# Mutating a helical minibinder against a PTS EIIA component

The target was the oligo-beta-mannoside-specific EIIA component of a PTS system from the Terrabacteria group: MGELERVAFQIIAAVGEARSCYVEAIHAAKEHDFGRAQELMDKGEQEFYRGHDAHTGLIQREAGGDPIAMNLMLAHAEDQLMSAETFRAVAVELIDMCKCLPEA

The starting binder had 85 residues: SSSSSDEEEEREEAIRRMLRMLEALKRRNENVRRRLQAEVRRAAEDDDDDDTEELIELIEQTLVILESEEQDIEEIEELLEDLLN

Structure prediction before any mutation:
Amino acid sequence: MGELERVAFQIIAAVGEARSCYVEAIHAAKEHDFGRAQELMDKGEQEFYRGHDAHTGLIQREAGGDPIAMNLMLAHAEDQLMSAETFRAVAVELIDMCKCLPEA
Amino acid sequence: SSSSSDEEEEREEAIRRMLRMLEALKRRNENVRRRLQAEVRRAAEDDDDDDTEELIELIEQTLVILESEEQDIEEIEELLEDLLN
């Protein structure tokens, strides 16, 4: 099995963990546990940067002269990096909205 | 008076913007899911070696992660729509 696909999956998995943290942060904010919400947002960013760093390593290898073959898993990993930023932005907005709402 | 109405309008606009962002993610994910499923079928038809089996496993795990994302999107969409009502 190729190293490229293994690294692409590592990116996908790390971004998936980041997404899960952002969703959990939203749930904590709905319960007005904003301390836990912030901890989950911070954890999500740590997982996101693990995926981002793995991707940066792939790009630096390609810039060294060997183009990375276009494959489906790498393209999906790159899409997931961008979509994780969407999930983070949504979580930030929803947490801010929860701070303005009465506790359920 | 106007500040209260302005805050409600800004919140509604933010919610609708987030719904549009999530819809775009859903469309992209639907396309990728179909392509990943097709890749699994093609690999399974031509293959008996260990490297291809590992690739199929990675793709299947990727599909599980993609399904989890789609469930998260739907949950967030439901929350956002409740806030509009």

The site was largely helical. The binder's first helix lay along the target's Leu72, His76, Asp79, Thr86, Val90 and Met97, while its second ran from the target's Met1 and Phe9 past Arg19 to His27 and Leu94. Each design was made from the best so far, the incumbent, and compared with it. All structures and binding effects here were computed, and none was measured.

## 1. Positions 54, 72 and 83

Tyrosine went in place of Glu54, alanine in place of Asp72 and isoleucine in place of Leu83. The acids had formed salt bridges with the target's Arg6 and Arg19, respectively, while Leu83 grazed its Leu94. Predicted binding was equivalent, so the starting design remained the incumbent.

Both bridges disappeared, and Ala72 met the target's Phe87. Either the bridges were worth little or the mutations offset one another.

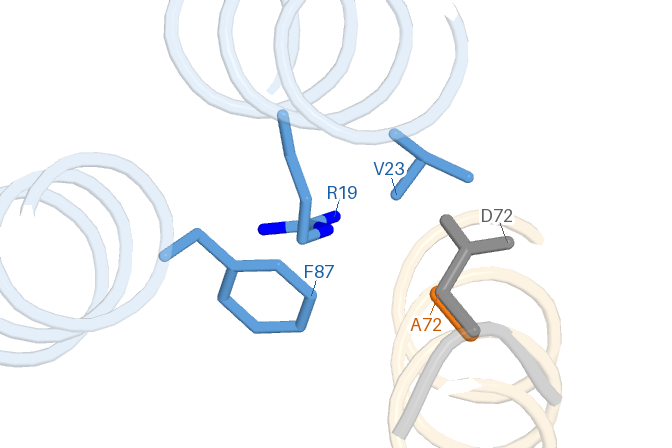
Alanine in place of Asp72 near the target's Arg19, Val23 and Phe87, with the old side chain gray, the new one orange and target residues blue. Only one of the repeated predictions is pictured each time, with dashes for its possible hydrogen bonds; some don't hold up in repeat predictions, and the text doesn't count them.

## 2. Position 62

Alanine went in place of Thr62, which had rested against the target's Ile12. The computed verdict was a gain, and this design became the incumbent.

Ala62 touched the target's Met73, while the binder's Leu36 reached His76 and its Asp72 reached Phe87. Removing a branched, polar side chain probably let the helices settle more snugly, and alanine also favors a helix.

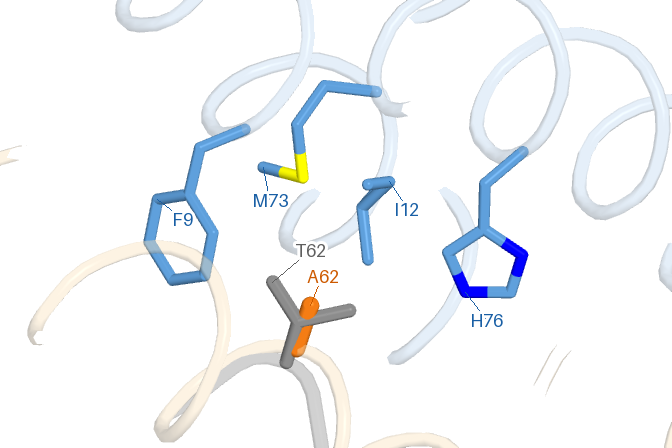
Alanine in place of Thr62, with the target's Phe9, Ile12, Met73 and His76.

## 3. Position 15

Tryptophan went in place of Ile15, a neighbor of the target's Met97. The modelled complex appeared less stable than the incumbent's.

Trp15 found no partner beyond Met97, and the binder's Ile65 and Asp72 lost their polar bonds to the target's Arg19. The large ring may have shifted the binder.

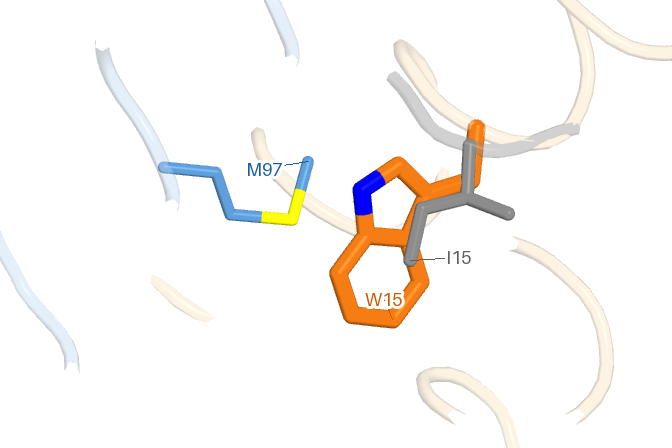
Tryptophan in place of Ile15, beside the target's Met97.

## 4. Position 62

Tyrosine went in place of Ala62, which sat against the target's Met73. Predicted affinity was lower.

Tyr62 reached the target's Ile12, His76 and Gln80 and hydrogen-bonded to the His76 backbone, but the binder's Arg35, Ile59 and Ile65 each lost a contact. With alanine ahead of both threonine and tyrosine, the likely reading was that bulk here props the surfaces apart.

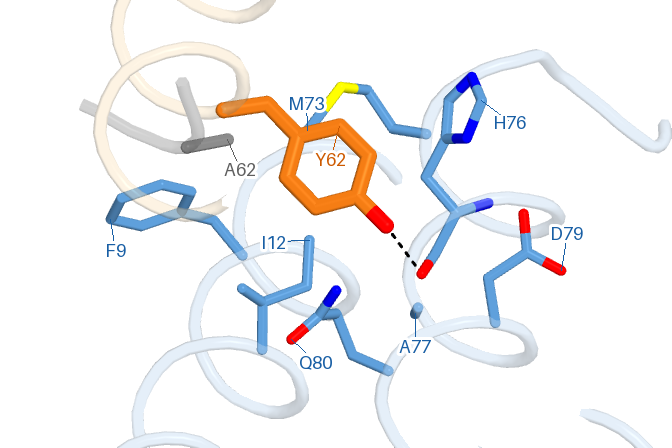
Tyrosine in place of Ala62, with target residues including Ile12, Met73, His76 and Gln80.

## 5. Position 36

Swapping in tryptophan in place of Leu36, which lay against the target's Leu72 and His76, left a weaker predicted binder.

Trp36 added the target's Met73, but the binder's Val32 and Arg35 lost their hold on His76 and Leu72, and its Glu54 salt bridge broke. The rigid ring seemed to crowd out its neighbors.

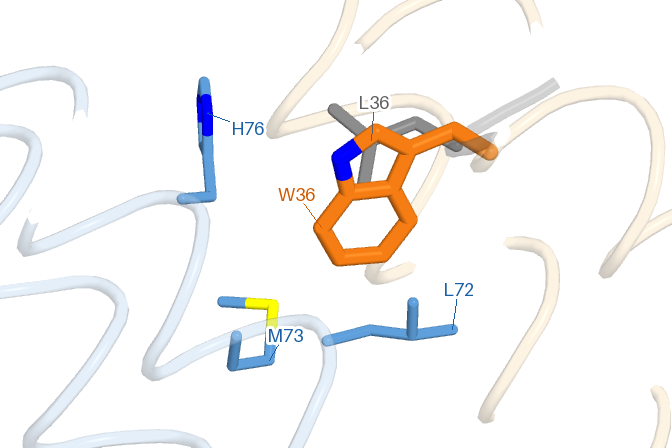
Tryptophan in place of Leu36, with the target's Leu72, Met73 and His76.

## 6. Position 39

Methionine went in place of Glu39, which only brushed the target's Leu72. Against the incumbent, predicted binding was weaker.

Met39 made fuller contact with Leu72, as a hydrophobic side chain might, so the contacts did not explain the loss.

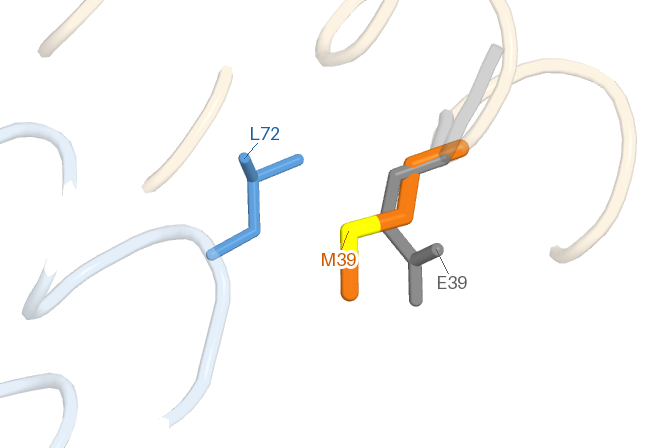
Methionine in place of Glu39, beside the target's Leu72.

## 7. Positions 17, 28 and 73

This design had glutamate in place of Arg17, leucine in place of Arg28 and asparagine in place of Ile73. The old residues had met the target's Glu93, Asp79 and Phe87, respectively, the first through a salt bridge. The computed verdict was a large loss.

Glu17 lost the bridge, Leu28 stayed beside Asp79, and Asn73 traded Phe87 for a hydrogen bond to the target's Arg19. Removing positive charges near acids and putting an amide near an aromatic ring were all plausible costs, but could not be separated.

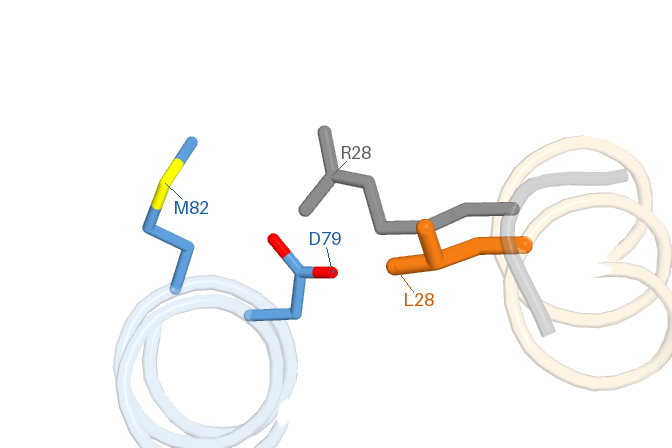
Leucine in place of Arg28, with the target's Asp79 and Met82.

## 8. Position 14

Leucine went in place of Ala14, which lay just within reach of the target's Glu93 and Met97. The modelled complex appeared about as stable as the incumbent's, and the mutation was not kept.

Leu14 pressed against both, but the binder's Ile65 lost its backbone hydrogen bond to Arg19 and its Leu79 left Leu94. The changes may have cancelled.

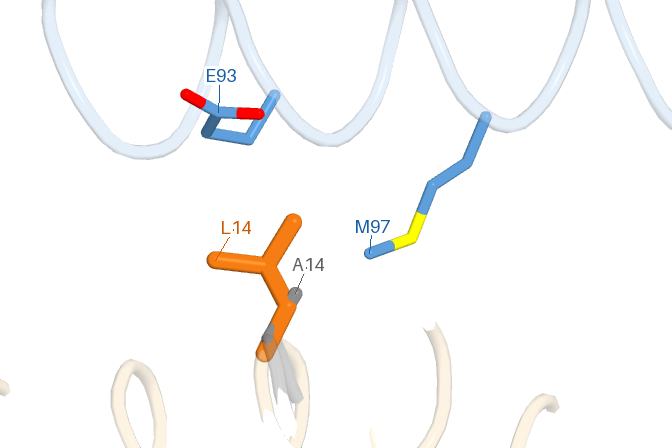
Leucine in place of Ala14, with the target's Glu93 and Met97.

## 9. Position 75

Arginine went in place of Glu75, which hydrogen-bonded to the target's His27. Predicted affinity was essentially unchanged, and the incumbent stayed.

Arg75 found no lasting partner, and the binder's Asp72 lost its bridge to Arg19. As in design 1, polar links on this helix seemed dispensable, perhaps because water competes well for such groups.

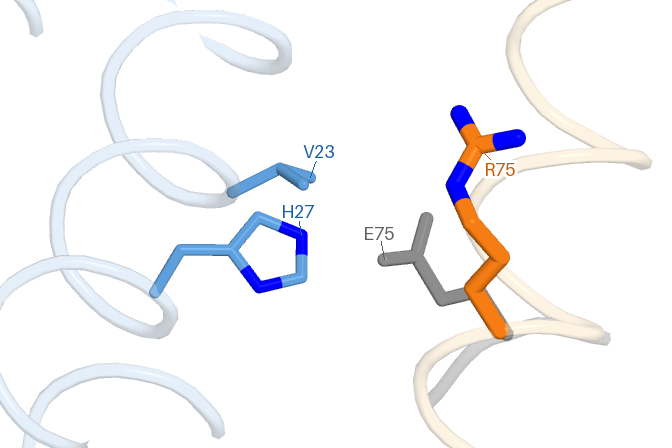
Arginine in place of Glu75, with the target's Val23 and His27.

## 10. Position 36

Swapping in methionine in place of Leu36, the partner of the target's Leu72 and His76, left an equally good predicted binder, so leucine was retained.

Met36 kept both contacts. Flexible and close to leucine in size, it presumably fitted where tryptophan had not.

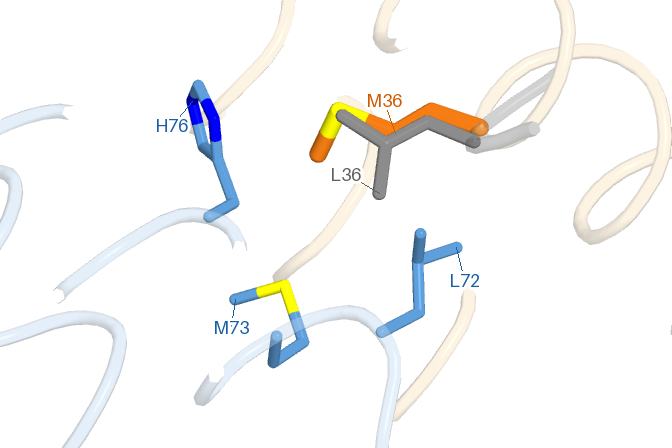
Methionine in place of Leu36, with the target's Leu72, Met73 and His76.

## 11. Positions 54, 59 and 79

Arginine went in place of Glu54, leucine in place of Ile59 and arginine in place of Leu79. On the target, Glu54 had paired with Arg6, Ile59 had touched Met73, and Leu79 had touched Lys30 and Leu94. Against the incumbent, predicted binding was far weaker.

Arg54 lost contact, Leu59 kept Met73, and Arg79 kept only Lys30. Since design 1 had tolerated losing the Arg6 bridge, charge repulsion or the lost hydrophobic contact seemed likelier causes, though neither was isolated.

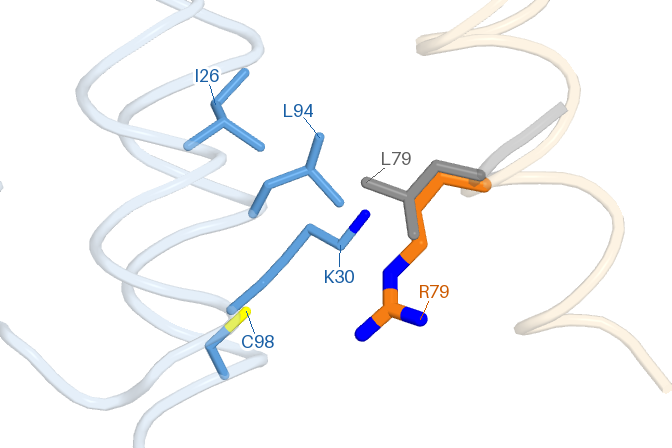
Arginine in place of Leu79, with the target's Ile26, Lys30, Leu94 and Cys98.

## 12. Positions 25, 65 and 75

This design had phenylalanine in place of Leu25, alanine in place of Ile65 and lysine in place of Glu75. Leu25 had covered the target's Ser83, Thr86 and Phe87, Ile65 its Phe9, Ile12 and Ala13, and Glu75 its His27. The computed verdict was a large loss.

Phe25 lost Thr86, Ala65 hardly reached the target, and Lys75 left His27. Position 75 had already tolerated a positive charge, so suspicion fell on the other mutations, including the likely cavity at 65.

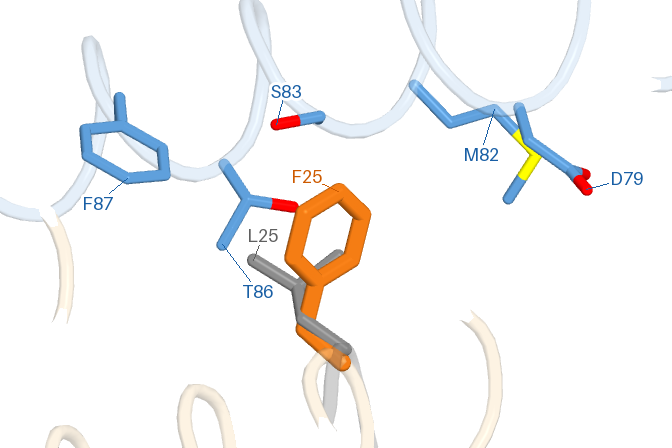
Phenylalanine in place of Leu25, with target residues including Ser83, Thr86 and Phe87.

## 13. Position 61

Tryptophan went in place of Gln61, which leaned on the target's Phe9. The modelled complex appeared less stable than the incumbent's.

Trp61 still touched only Phe9, while the binder's Arg35, Leu36 and Glu54 each lost an interaction. Any benefit from pairing aromatic rings was apparently outweighed by disturbance elsewhere.

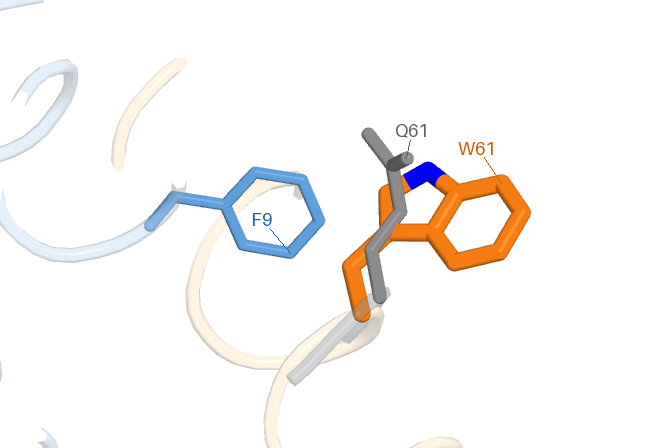
Tryptophan in place of Gln61, beside the target's Phe9.

## 14. Positions 21, 58 and 75

Arginine went in place of Met21, methionine in place of Leu58 and aspartate in place of Glu75. Met21 had touched the target's Thr86, Leu58 its Glu5, Arg6 and Phe9, and Glu75 its His27. Predicted affinity was lower.

Arg21 kept Thr86, Met58 exchanged Phe9 for the target's Met1, and Asp75 lost His27. Uncovering Phe9 may have mattered, but the blame could not be assigned.

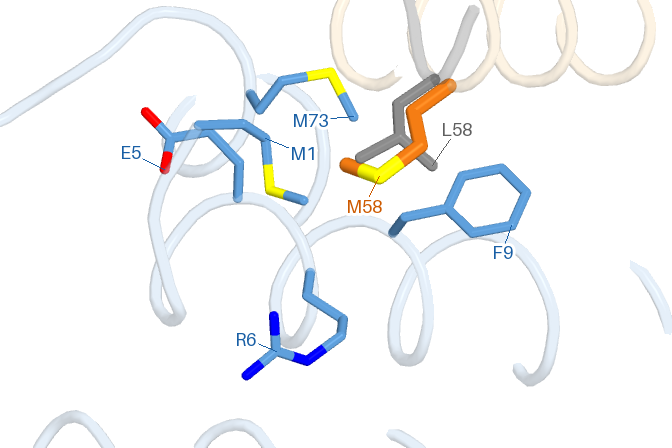
Methionine in place of Leu58, with target residues including Met1, Glu5, Arg6 and Phe9.

## 15. Positions 18, 73 and 83

This design had leucine in place of Met18, tryptophan in place of Ile73 and isoleucine in place of Leu83. Met18 had spanned the target's Val90, Glu93, Leu94 and Met97, Ile73 had touched its Phe87, and Leu83 had skimmed its C-terminal end. The swaps left a much weaker predicted binder.

Leu18 no longer reached Leu94 or Met97, Trp73 stayed on Phe87, and Ile83 met the target's Leu101. Ile83 had also appeared in the neutral design 1, which pointed tentatively to lost reach at 18 or excess bulk at 73.

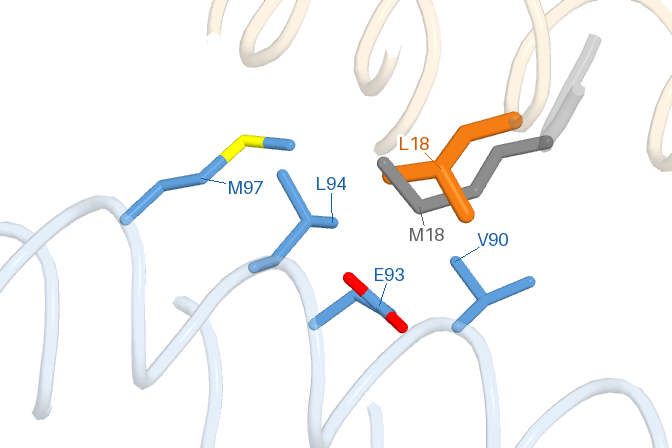
Leucine in place of Met18, with the target's Val90, Glu93, Leu94 and Met97.

## 16. Positions 39, 55 and 80

Isoleucine went in place of Glu39, valine in place of Leu55 and phenylalanine in place of Leu80. The old residues had grazed the target's Leu72 and touched its Glu5 and Leu94, respectively. Against the incumbent, predicted binding was far weaker.

All kept their partners and Phe80 added the target's Val90, but the binder's Glu54 and Ile65 lost their bonds to Arg6 and Arg19. Beta-branched residues suit helices less well and the ring may have been too bulky, though the contacts hardly explained so large a drop.

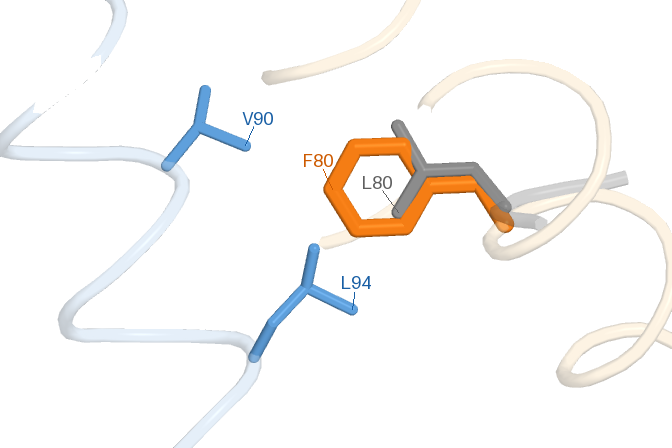
Phenylalanine in place of Leu80, with the target's Val90 and Leu94.

## 17. Position 8

Arginine went in place of Glu8, which had no persistent contact with the target. The computed verdict was neutral, and the incumbent stayed.

Arg8 made no lasting contact either, so the charge reversal was probably too remote to matter.

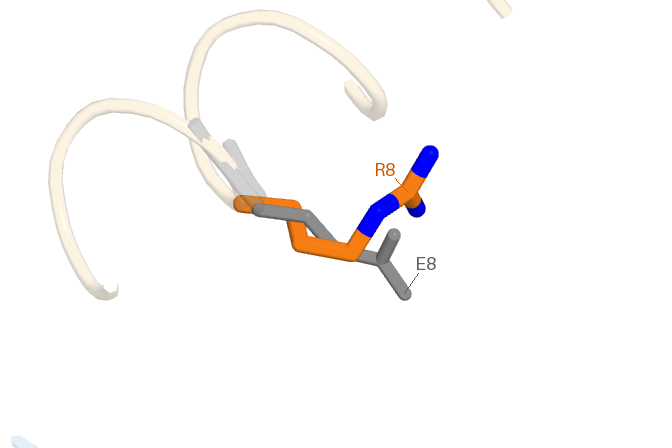
Arginine in place of Glu8, with no target residue near enough to draw.

## 18. Positions 23, 52 and 76

This design had arginine in place of Glu23, asparagine in place of Thr52 and valine in place of Ile76. Only Ile76 had steadily engaged the target, at Ile26 and Phe87. The modelled complex appeared more stable, and the design became the incumbent.

Arg23 and Asn52 remained off the interface, and Val76 touched it only lightly. The binder's Leu22 gained the target's Phe87 as its Glu69 left that ring, and its Arg28 gained a hydrogen bond to Ser83. A smaller residue may have allowed reseating, but no mutation could be credited alone.

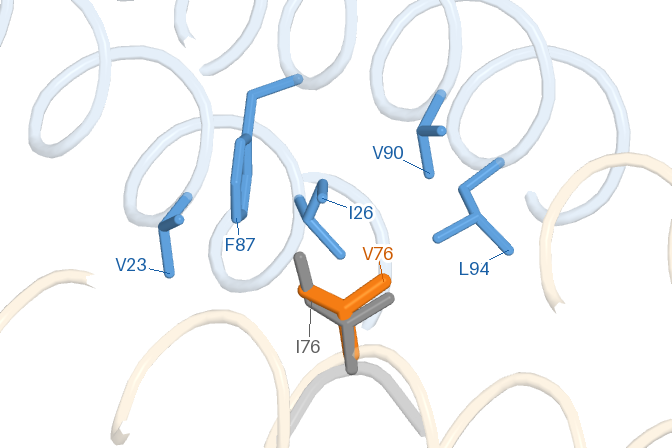
Valine in place of Ile76, with the target's Val23, Ile26, Phe87, Val90 and Leu94.

## 19. Position 25

Isoleucine went in place of Leu25, which covered the target's Ser83, Thr86 and Phe87. Predicted affinity was essentially unchanged, and leucine was retained.

Ile25 kept Ser83 and Thr86 but lost Phe87, perhaps at little cost because other binder residues covered that ring.

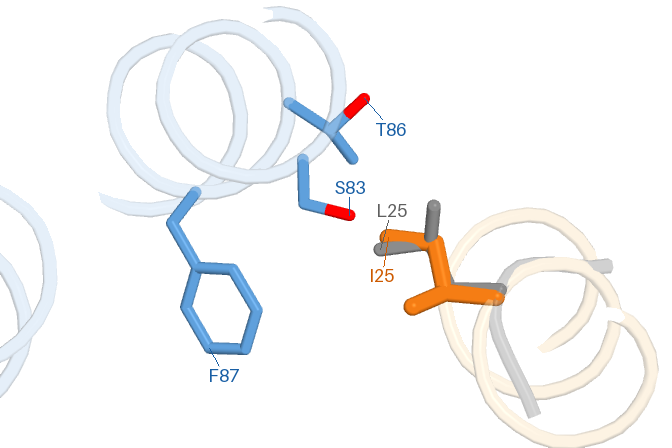
Isoleucine in place of Leu25, with the target's Ser83, Thr86 and Phe87.

## What the target wants from a binder

The best was design 18, which carried Arg23, Asn52, Ala62 and Val76 and was predicted to bind better than the start, with a confidently modelled interface: SSSSSDEEEEREEAIRRMLRMLRALKRRNENVRRRLQAEVRRAAEDDDDDDNEELIELIEQALVILESEEQDIEEVEELLEDLLN

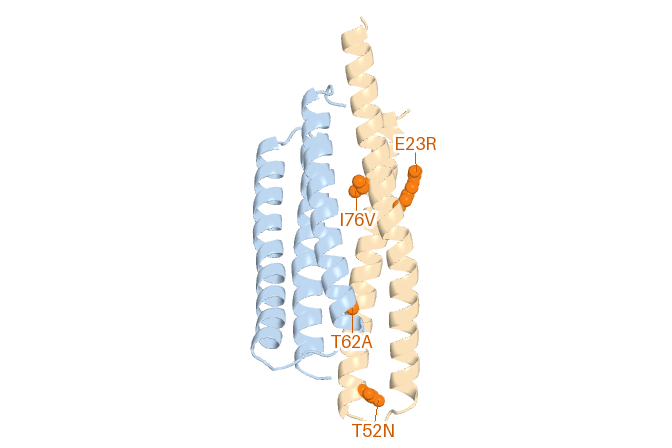
The final complex, with the target pale blue, the binder pale orange and side chains that differ from the start as orange spheres.

The predictions favored a small residue at binder position 62, facing the target's Phe9 and Met73, the only mutation to give a gain by itself. Medium-sized hydrophobic side chains carried much of the interface: Ile15 and Met18 near the target's Met97 and Val90; Leu22, Leu25 and Ile73 around its Phe87; Leu36 on its Leu72 and His76; Leu58 and Ile65 on its Phe9; and Leu80 on its Leu94. Methionine served equally at 36, as did isoleucine at 25, while the preferences at 18, 58, 65, 73 and 80 rested only on combined mutations.

With the same caveat, the predictions favored keeping the binder's Arg17 and Arg28 opposite the target's Glu93 and Asp79, and avoiding positive charges opposite its Arg6 and Lys30. The hydrogen bond from the binder's Glu75 appeared optional. The clearest things to avoid were large aromatics at binder positions 15, 36, 61 and 62, and methionine at 39. Extra contact at one residue repeatedly failed to improve predicted binding, whereas both gains came with a smaller side chain at the interface.